# Variants of a nanobody against ferrous iron transport protein A

The target, ferrous iron transport protein A: MSNRAEKMKKILNQMRYGEKGRIVEIKTTGLRAKLMGMNIRIGKEVKMLAKQPLKGPVAIEVENAQTSLSQEMAKQIVVEV

The starting nanobody, numbered sequentially along its chain: QVQLQESGGGLVQPGGSLRLSCAASGFTGSIAIMSWVRQAPGEGREWVSFIYPSNGKIYYADSVKGRFTIARDNVKNTLYLLMDSLKSDDTAVYYCAKTVPVAEGISRIYWGQGTQVTVSS

Predicted complex (target, then binder):
Amino acid sequence: MSNRAEKMKKILNQMRYGEKGRIVEIKTTGLRAKLMGMNIRIGKEVKMLAKQPLKGPVAIEVENAQTSLSQEMAKQIVVEV
Amino acid sequence: QVQLQESGGGLVQPGGSLRLSCAASGFTGSIAIMSWVRQAPGEGREWVSFIYPSNGKIYYADSVKGRFTIARDNVKNTLYLLMDSLKSDDTAVYYCAKTVPVAEGISRIYWGQGTQVTVSS
């Protein structure tokens, strides 16, 4: 199995099921502060677990905790995949 | 601490029925969304059904509408999924989930261990 030599940036809600990425940016200070208390911050690996239908929230995993984020919040998080 | 324990899974033939149960403990809040979520081998987790706490509104995935029924017994603190007319595509591990808001647009999700449902001819 070969490693990819090149990584892409995308907003969190664009991640596919099972895709892992590293958080590289959280666009607003208010969201960054809320997520820090949940151990979700720049540098952490995130895994996409599920997306609820009808543009519903996304479920992600960061370390051993699982979090649901609205589409509005997910759009503010940039990951490198 | 939230604890969720699923039961009621098993092996059934197509067209059969099962009732899944989820016993919940360690929580008393009324603002949590209670859900059934399934995961087939090699697939993502799919929200099958959920109940909103404030108004009792219920969602069903299109793939299960008319065949599955979610119900909650608040006295027993138990969530049910009644599954009728089962198809092979319903084969999956079924998880009970509790989604607890922590901030606007942000919730913590708690999962049970899952119960296997296998629909095989």

All structures and shifts in binding described here are computed by a model that evaluates predicted interfaces; none is measured.

(1) The first mutant combines G105E and I109V, both in the nanobody's CDR3 loop, and is predicted to weaken binding. In the starting design, the backbone of Gly105 hydrogen-bonds to that of target Ser70. Binder Ile109 makes a similar bond to target Gln66 and packs against the strand residues Ala59, Gln66, Thr67 and Ser68. The model cannot place the mutant reliably, and the effects of the two changes cannot be separated. The starting design remains the parent sequence, on which further changes are made.

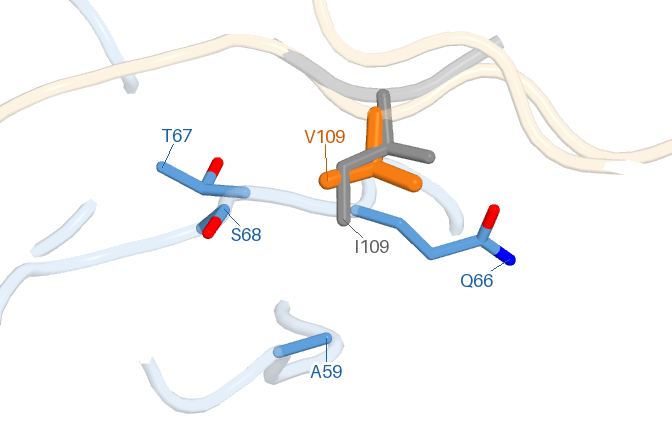
The I109V change, with the old side chain in gray, the new one in orange, and target Ala59, Gln66, Thr67 and Ser68 in blue. Throughout, dashed lines are the polar contacts of just the one model drawn; only those that persist from model to model count as bonds in the text.

(2) G105S, made alone, is predicted to impair binding. Serine adds only a small polar side chain where binder Gly105 meets the backbone of target Ser70, yet no dependable binding geometry emerges. One inference is that this close approach needs the small size of glycine, or a backbone conformation that other residues adopt less easily. The change is not kept.

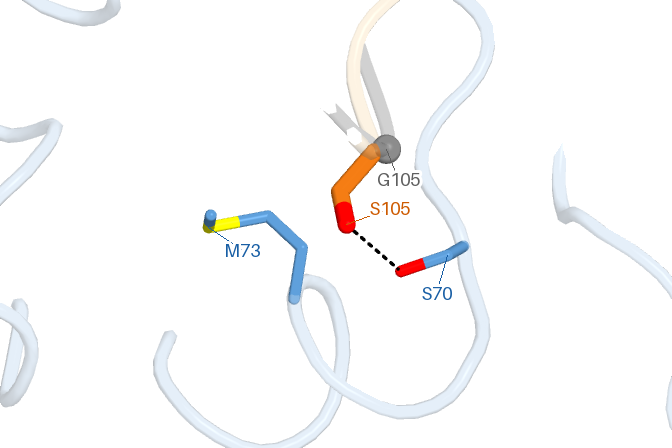
The G105S change beside target Ser70 and Met73.

(3) With G105Q, the modelled interaction gets weaker. Glutamine is longer and more flexible than serine, and its amide could in principle find new hydrogen-bond partners. The predicted complex is too uncertain to show whether it does, or whether the backbone bond to target Ser70 survives. The parent sequence retains glycine.

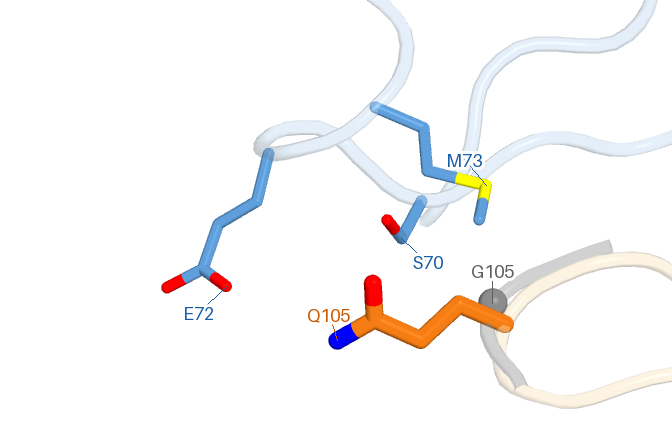
The G105Q change with target Ser70, Glu72 and Met73.

(4) F50H in CDR2 and I109L in CDR3 are together predicted to improve binding. Binder Phe50 lies against target Gln52, whereas His50 only grazes it. Binder Leu109 keeps the backbone bond to target Gln66 and the packing against Ala59, Gln66 and Thr67, but gives up Ser68. These contacts do not explain the gain, and this mutant alone cannot assign it to either change. Both enter the parent sequence.

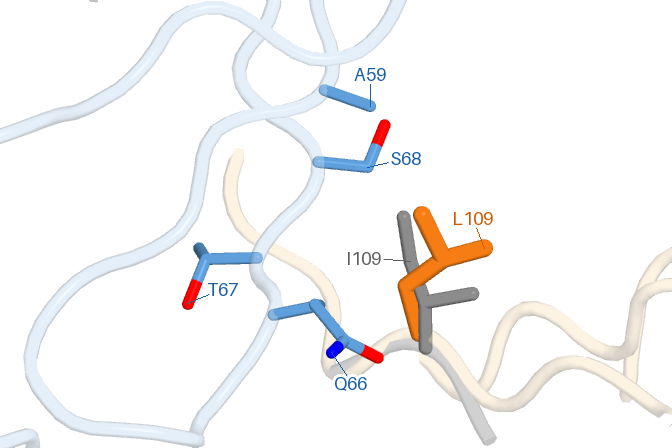
The I109L change against target Ala59, Gln66, Thr67 and Ser68.

(5) G105D is predicted to be strongly deleterious. In the parent sequence, Gly105 still pairs with the backbone of target Ser70, but the aspartate mutant has no well-defined placement. Aspartate holds a negative charge close to the main chain, so a cost of shedding water may add to the cost of losing glycine. The change is discarded.

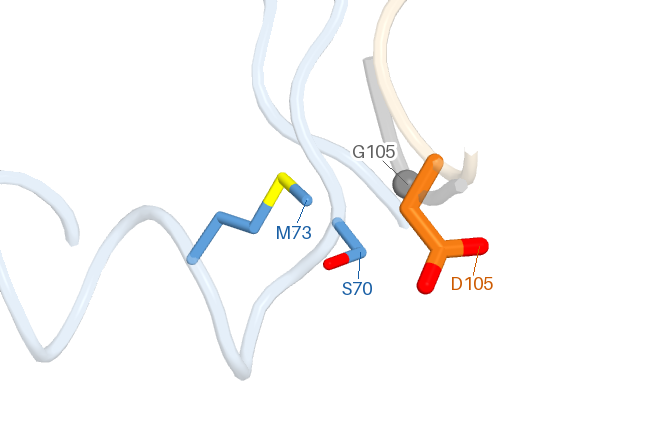
The G105D change near target Ser70 and Met73.

(6) A mutant carrying A103D and L109Y is less likely to bind, by the model. In the parent's CDR3, Ala103 makes glancing contact with Lys34 on a target helix, and Leu109 rests on the target's strands. Aspartate might pair with the lysine, while tyrosine may be too bulky for the leucine site, but without a trustworthy structure neither idea can be checked. Neither change is carried forward.

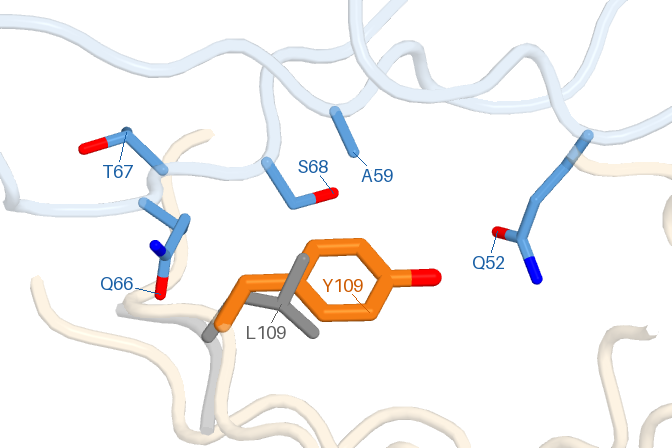
The L109Y change among target Gln52, Ala59, Gln66, Thr67 and Ser68.

(7) Combining H50L with I106Y is predicted to weaken binding greatly. Binder His50 has little contact with target Gln52 to lose. By contrast, Ile106 in CDR3 packs against target Lys34, Leu35, Met38 and Leu69 in the starting complex, bridging a helix and a strand. A large ring with a hydroxyl group may fit this mostly nonpolar patch poorly, although the mutant's position is unresolved and H50L could contribute. The parent sequence stands.

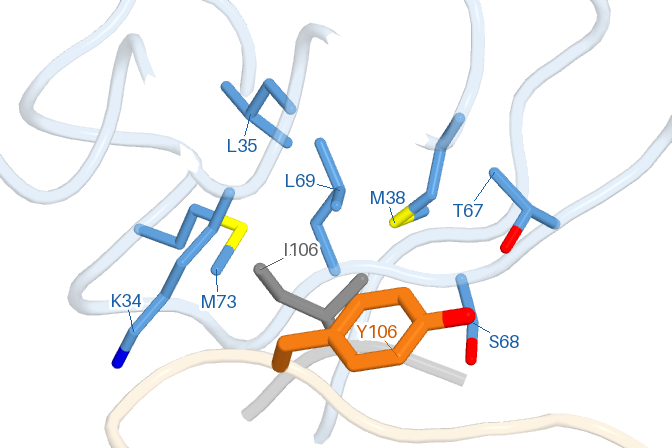
The I106Y change with target Lys34, Leu35, Met38, Leu69, Met73 and neighbouring residues.

(8) T99Y and I106G together make the modelled interaction much weaker. Binder Thr99, in CDR3, only brushes target Ser68, and tyrosine adds considerable bulk there. Glycine at 106 removes the hydrophobic side chain altogether and makes the loop more flexible. Either crowding or lost packing could account for the result, and the model offers no reliable complex to distinguish them. Both changes are dropped.

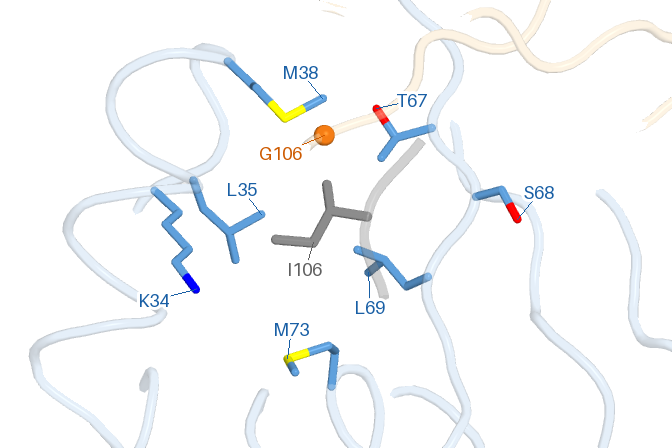
The I106G change, with the mutant laid onto the parent's pose, near target Lys34, Leu35, Met38, Leu69 and Met73.

(9) R108Q is predicted to be roughly neutral. Arg108 of CDR3 hydrogen-bonds to target Thr67 in the starting design, but in the present parent it merely skims Met38 and Gln66. Glutamine removes the positive charge and forms a hydrogen bond to the backbone of target Gln66. Such a bond may bring little net gain when it replaces bonds to water. The parent sequence keeps arginine.

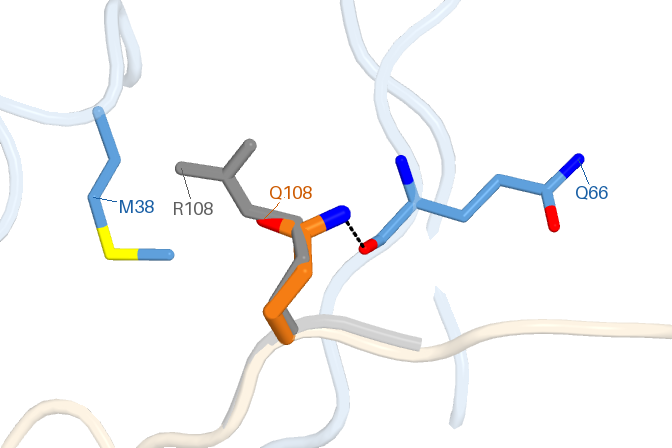
The R108Q change beside target Met38 and Gln66.

(10) L109H is predicted to impair binding severely. Binder Leu109 covers target Ala59, Gln66 and Thr67 while its backbone bonds to Gln66, and with histidine the model finds no convincing arrangement. Because this is a single change, the loss traces to position 109. A flat, polar imidazole is probably a poor substitute for an aliphatic group against the alanine methyl and the nonpolar parts of its neighbours. Leucine stays.

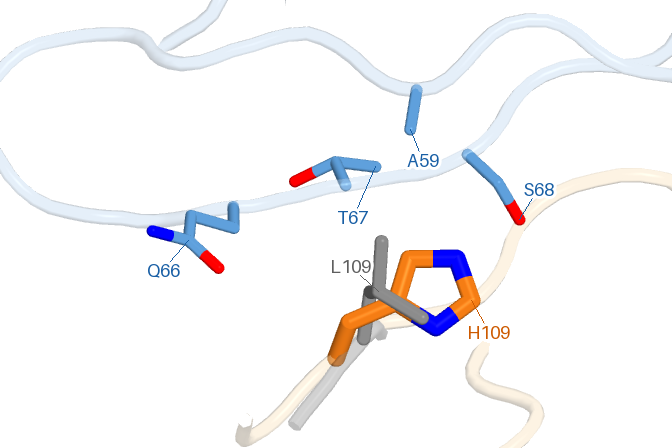
The L109H change against target Ala59, Gln66, Thr67 and Ser68.

(11) The pair I33Q and R108G is predicted to strengthen binding. Ile33, in CDR1, has no consistent contact with the target, whereas Gln33 hydrogen-bonds to target Gln52, a natural pairing of amides that can each donate and accept. Binder Gly108 loses the arginine's marginal contact with target Met38 and keeps a faint one with Gln66. The new bond is a plausible source of the gain, but so is removal of a long, little-used charged side chain. Both changes join the parent sequence.

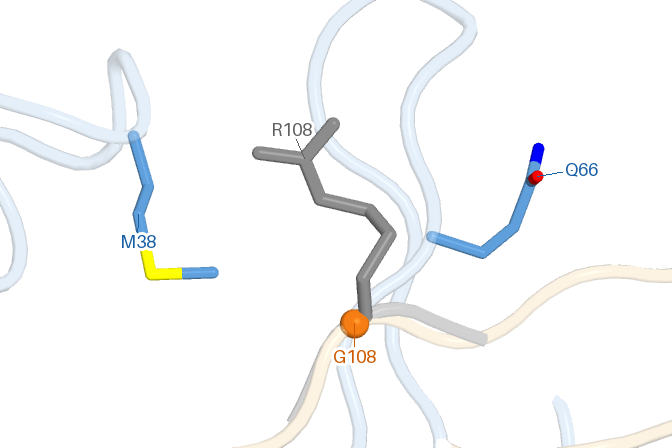
The R108G change with target Met38 and Gln66.

(12) With G105V, the nanobody is far less likely to bind, by the model. Valine puts a branched side chain where binder Gly105 bonds to the backbone of target Ser70, and the mutant cannot be positioned with confidence. Polar, charged and now nonpolar replacements all fare worse than glycine, which suggests a constraint of space or backbone shape more than of polarity. The parent sequence is unchanged.

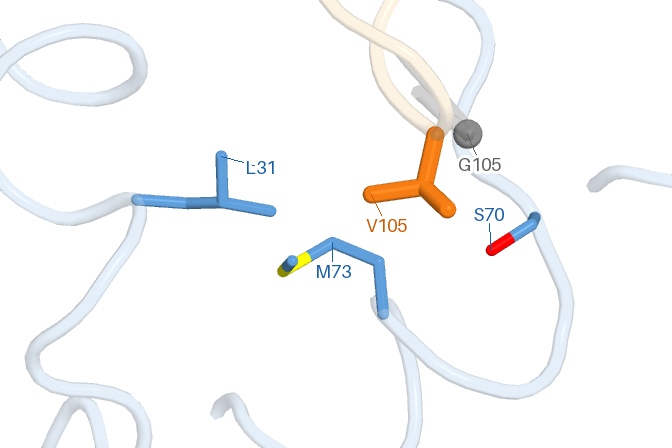
The G105V change near target Leu31, Ser70 and Met73.

(13) H50F, which restores the starting residue, is predicted to be beneficial. Phenylalanine again packs against target Gln52, where histidine makes only light contact, and its nonpolar ring may cover the glutamine better. Elsewhere, binder Ile106 shifts its packing from target Met38 to Met73. The result also suggests that the gain in mutant 4 comes from I109L. Phe50 is carried forward.

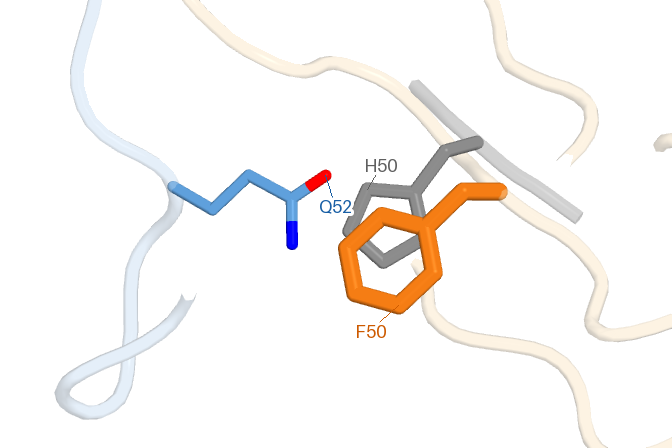
The H50F change beside target Gln52.

(14) F50Y leaves predicted binding about the same. With the added hydroxyl, the ring makes only slight contact with target Gln52, and binder Ile106 moves back from target Met73 to Met38. These contacts resemble those seen with histidine, yet tyrosine carries no clear penalty, so they cannot fully explain the preference at position 50. A six-membered aromatic ring may be what matters. The parent sequence keeps phenylalanine.

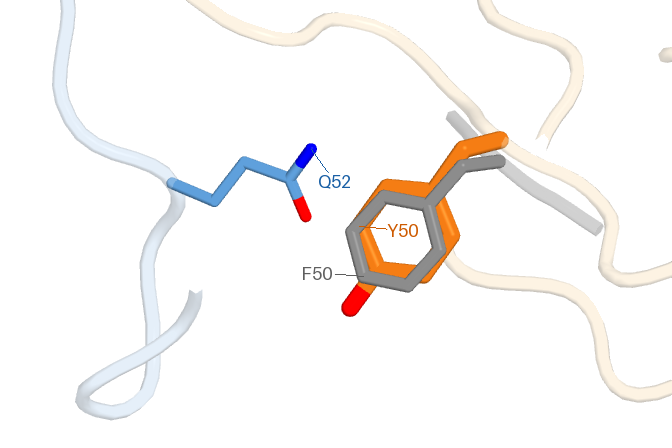
The F50Y change beside target Gln52.

(15) Two acidic changes in CDR3, V102E and A103E, are predicted to weaken binding sharply. Binder Glu103 turns the alanine's packing on target Lys34 into a salt bridge, but Glu102 loses the valine's contact with target Met38 and scarcely reaches Ser70. The effects spread along the loop: binder Glu104 and Ile106 gain contact with Lys34, Ile106 trades Met73 for Met38, and Leu109 loses its backbone bond to target Gln66. The salt bridge apparently cannot repay the lost valine packing and main-chain pairing. Neither change is kept.

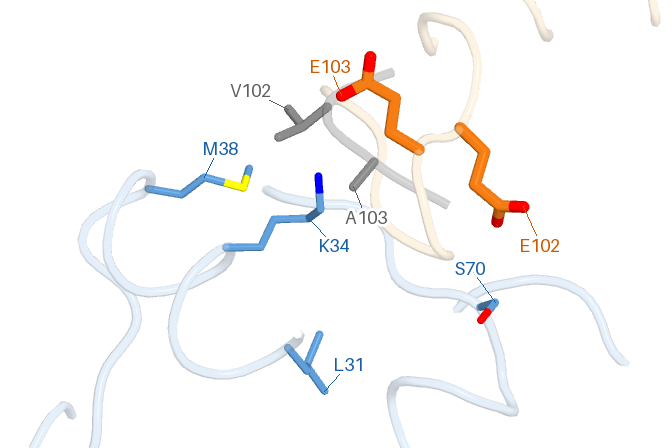
The V102E and A103E changes with target Leu31, Lys34, Met38 and Ser70.

(16) The modelled interaction gets weaker with L109I, a return to the starting residue. Isoleucine preserves the backbone bond to target Gln66 and the packing on Ala59, Gln66 and Thr67, and even adds Ser68, so lost contacts are not the explanation. Leucine branches one carbon farther from the main chain and may settle onto the strands with less strain. This isolated comparison supports the benefit of I109L, and leucine is retained.

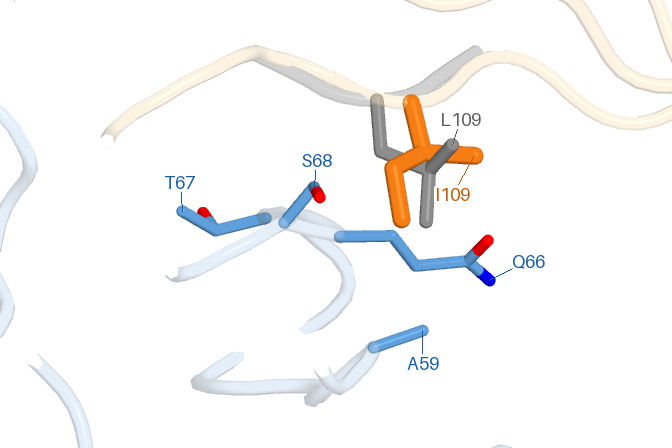
The L109I change against target Ala59, Gln66, Thr67 and Ser68.

(17) S107H together with L109Y is predicted to be highly deleterious. Both binder positions pair their backbones with a target strand, Ser107 with Ser68 and Leu109 with Gln66. Two bulky rings could disturb that pairing, though the mutant yields no credible complex to inspect. Tyrosine at 109 also appears in mutant 6, but never alone, so its share of the loss is uncertain. The parent sequence stays as it is.

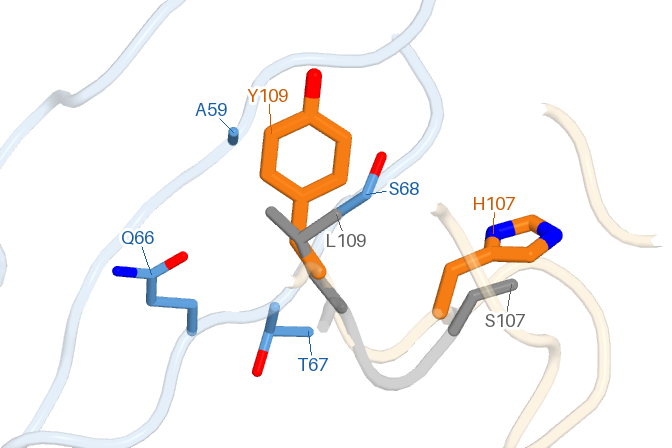
The S107H and L109Y changes along target Ala59, Gln66, Thr67 and Ser68.

The best design overall is mutant 13, which differs from the start by I33Q, R108G and I109L. It is predicted to bind far better than the starting nanobody, and its interface is modelled with moderate confidence.

Its sequence is: QVQLQESGGGLVQPGGSLRLSCAASGFTGSIAQMSWVRQAPGEGREWVSFIYPSNGKIYYADSVKGRFTIARDNVKNTLYLLMDSLKSDDTAVYYCAKTVPVAEGISGLYWGQGTQVTVSS

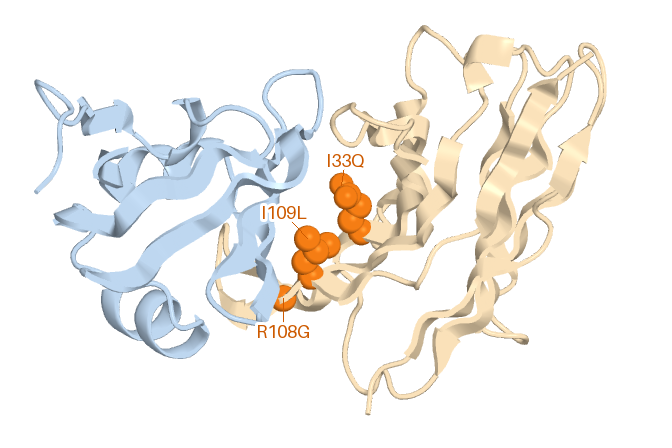
The whole final complex, with the target in pale blue, the binder in pale orange and the side chains that differ from the start as orange spheres.

Against this target, the predictions favor a CDR3 that pairs its backbone with the target's, joining binder Gly105, Ser107 and Leu109 to target Ser70, Ser68 and Gln66, respectively. Position 105 prefers glycine to every replacement tried, and position 109 does best with leucine over target Ala59, Gln66 and Thr67. Nonpolar side chains cover the adjoining surface: binder Ile106 lies against target Leu31, Leu35, Leu69 and Met73, Val102 against Met38, and Ala103 against Lys34. Keeping these three is favored, although the evidence comes only from double mutants. Position 108 appears tolerant and does not need a positive charge.

Around target Gln52, the favored design places an aromatic ring at binder position 50, either phenylalanine or tyrosine, and a hydrogen-bonding glutamine at 33, whose benefit is not separated from that of R108G. Binder Trp47 and Tyr59 extend this patch along target Lys51 to Leu54, while the framework residues Gln39 and Trp111 hydrogen-bond to target Tyr17 and Gln66, respectively.

The predictions disfavor a side chain at binder position 105 and histidine or, less severely, isoleucine at 109. More tentatively, they disfavor rings at 106 and 107, tyrosine at 109, glycine at 106, and acidic residues at 102 and 103. In this series, preserving the backbone pairing and the fit of the nonpolar side chains appears to count for more than adding a salt bridge.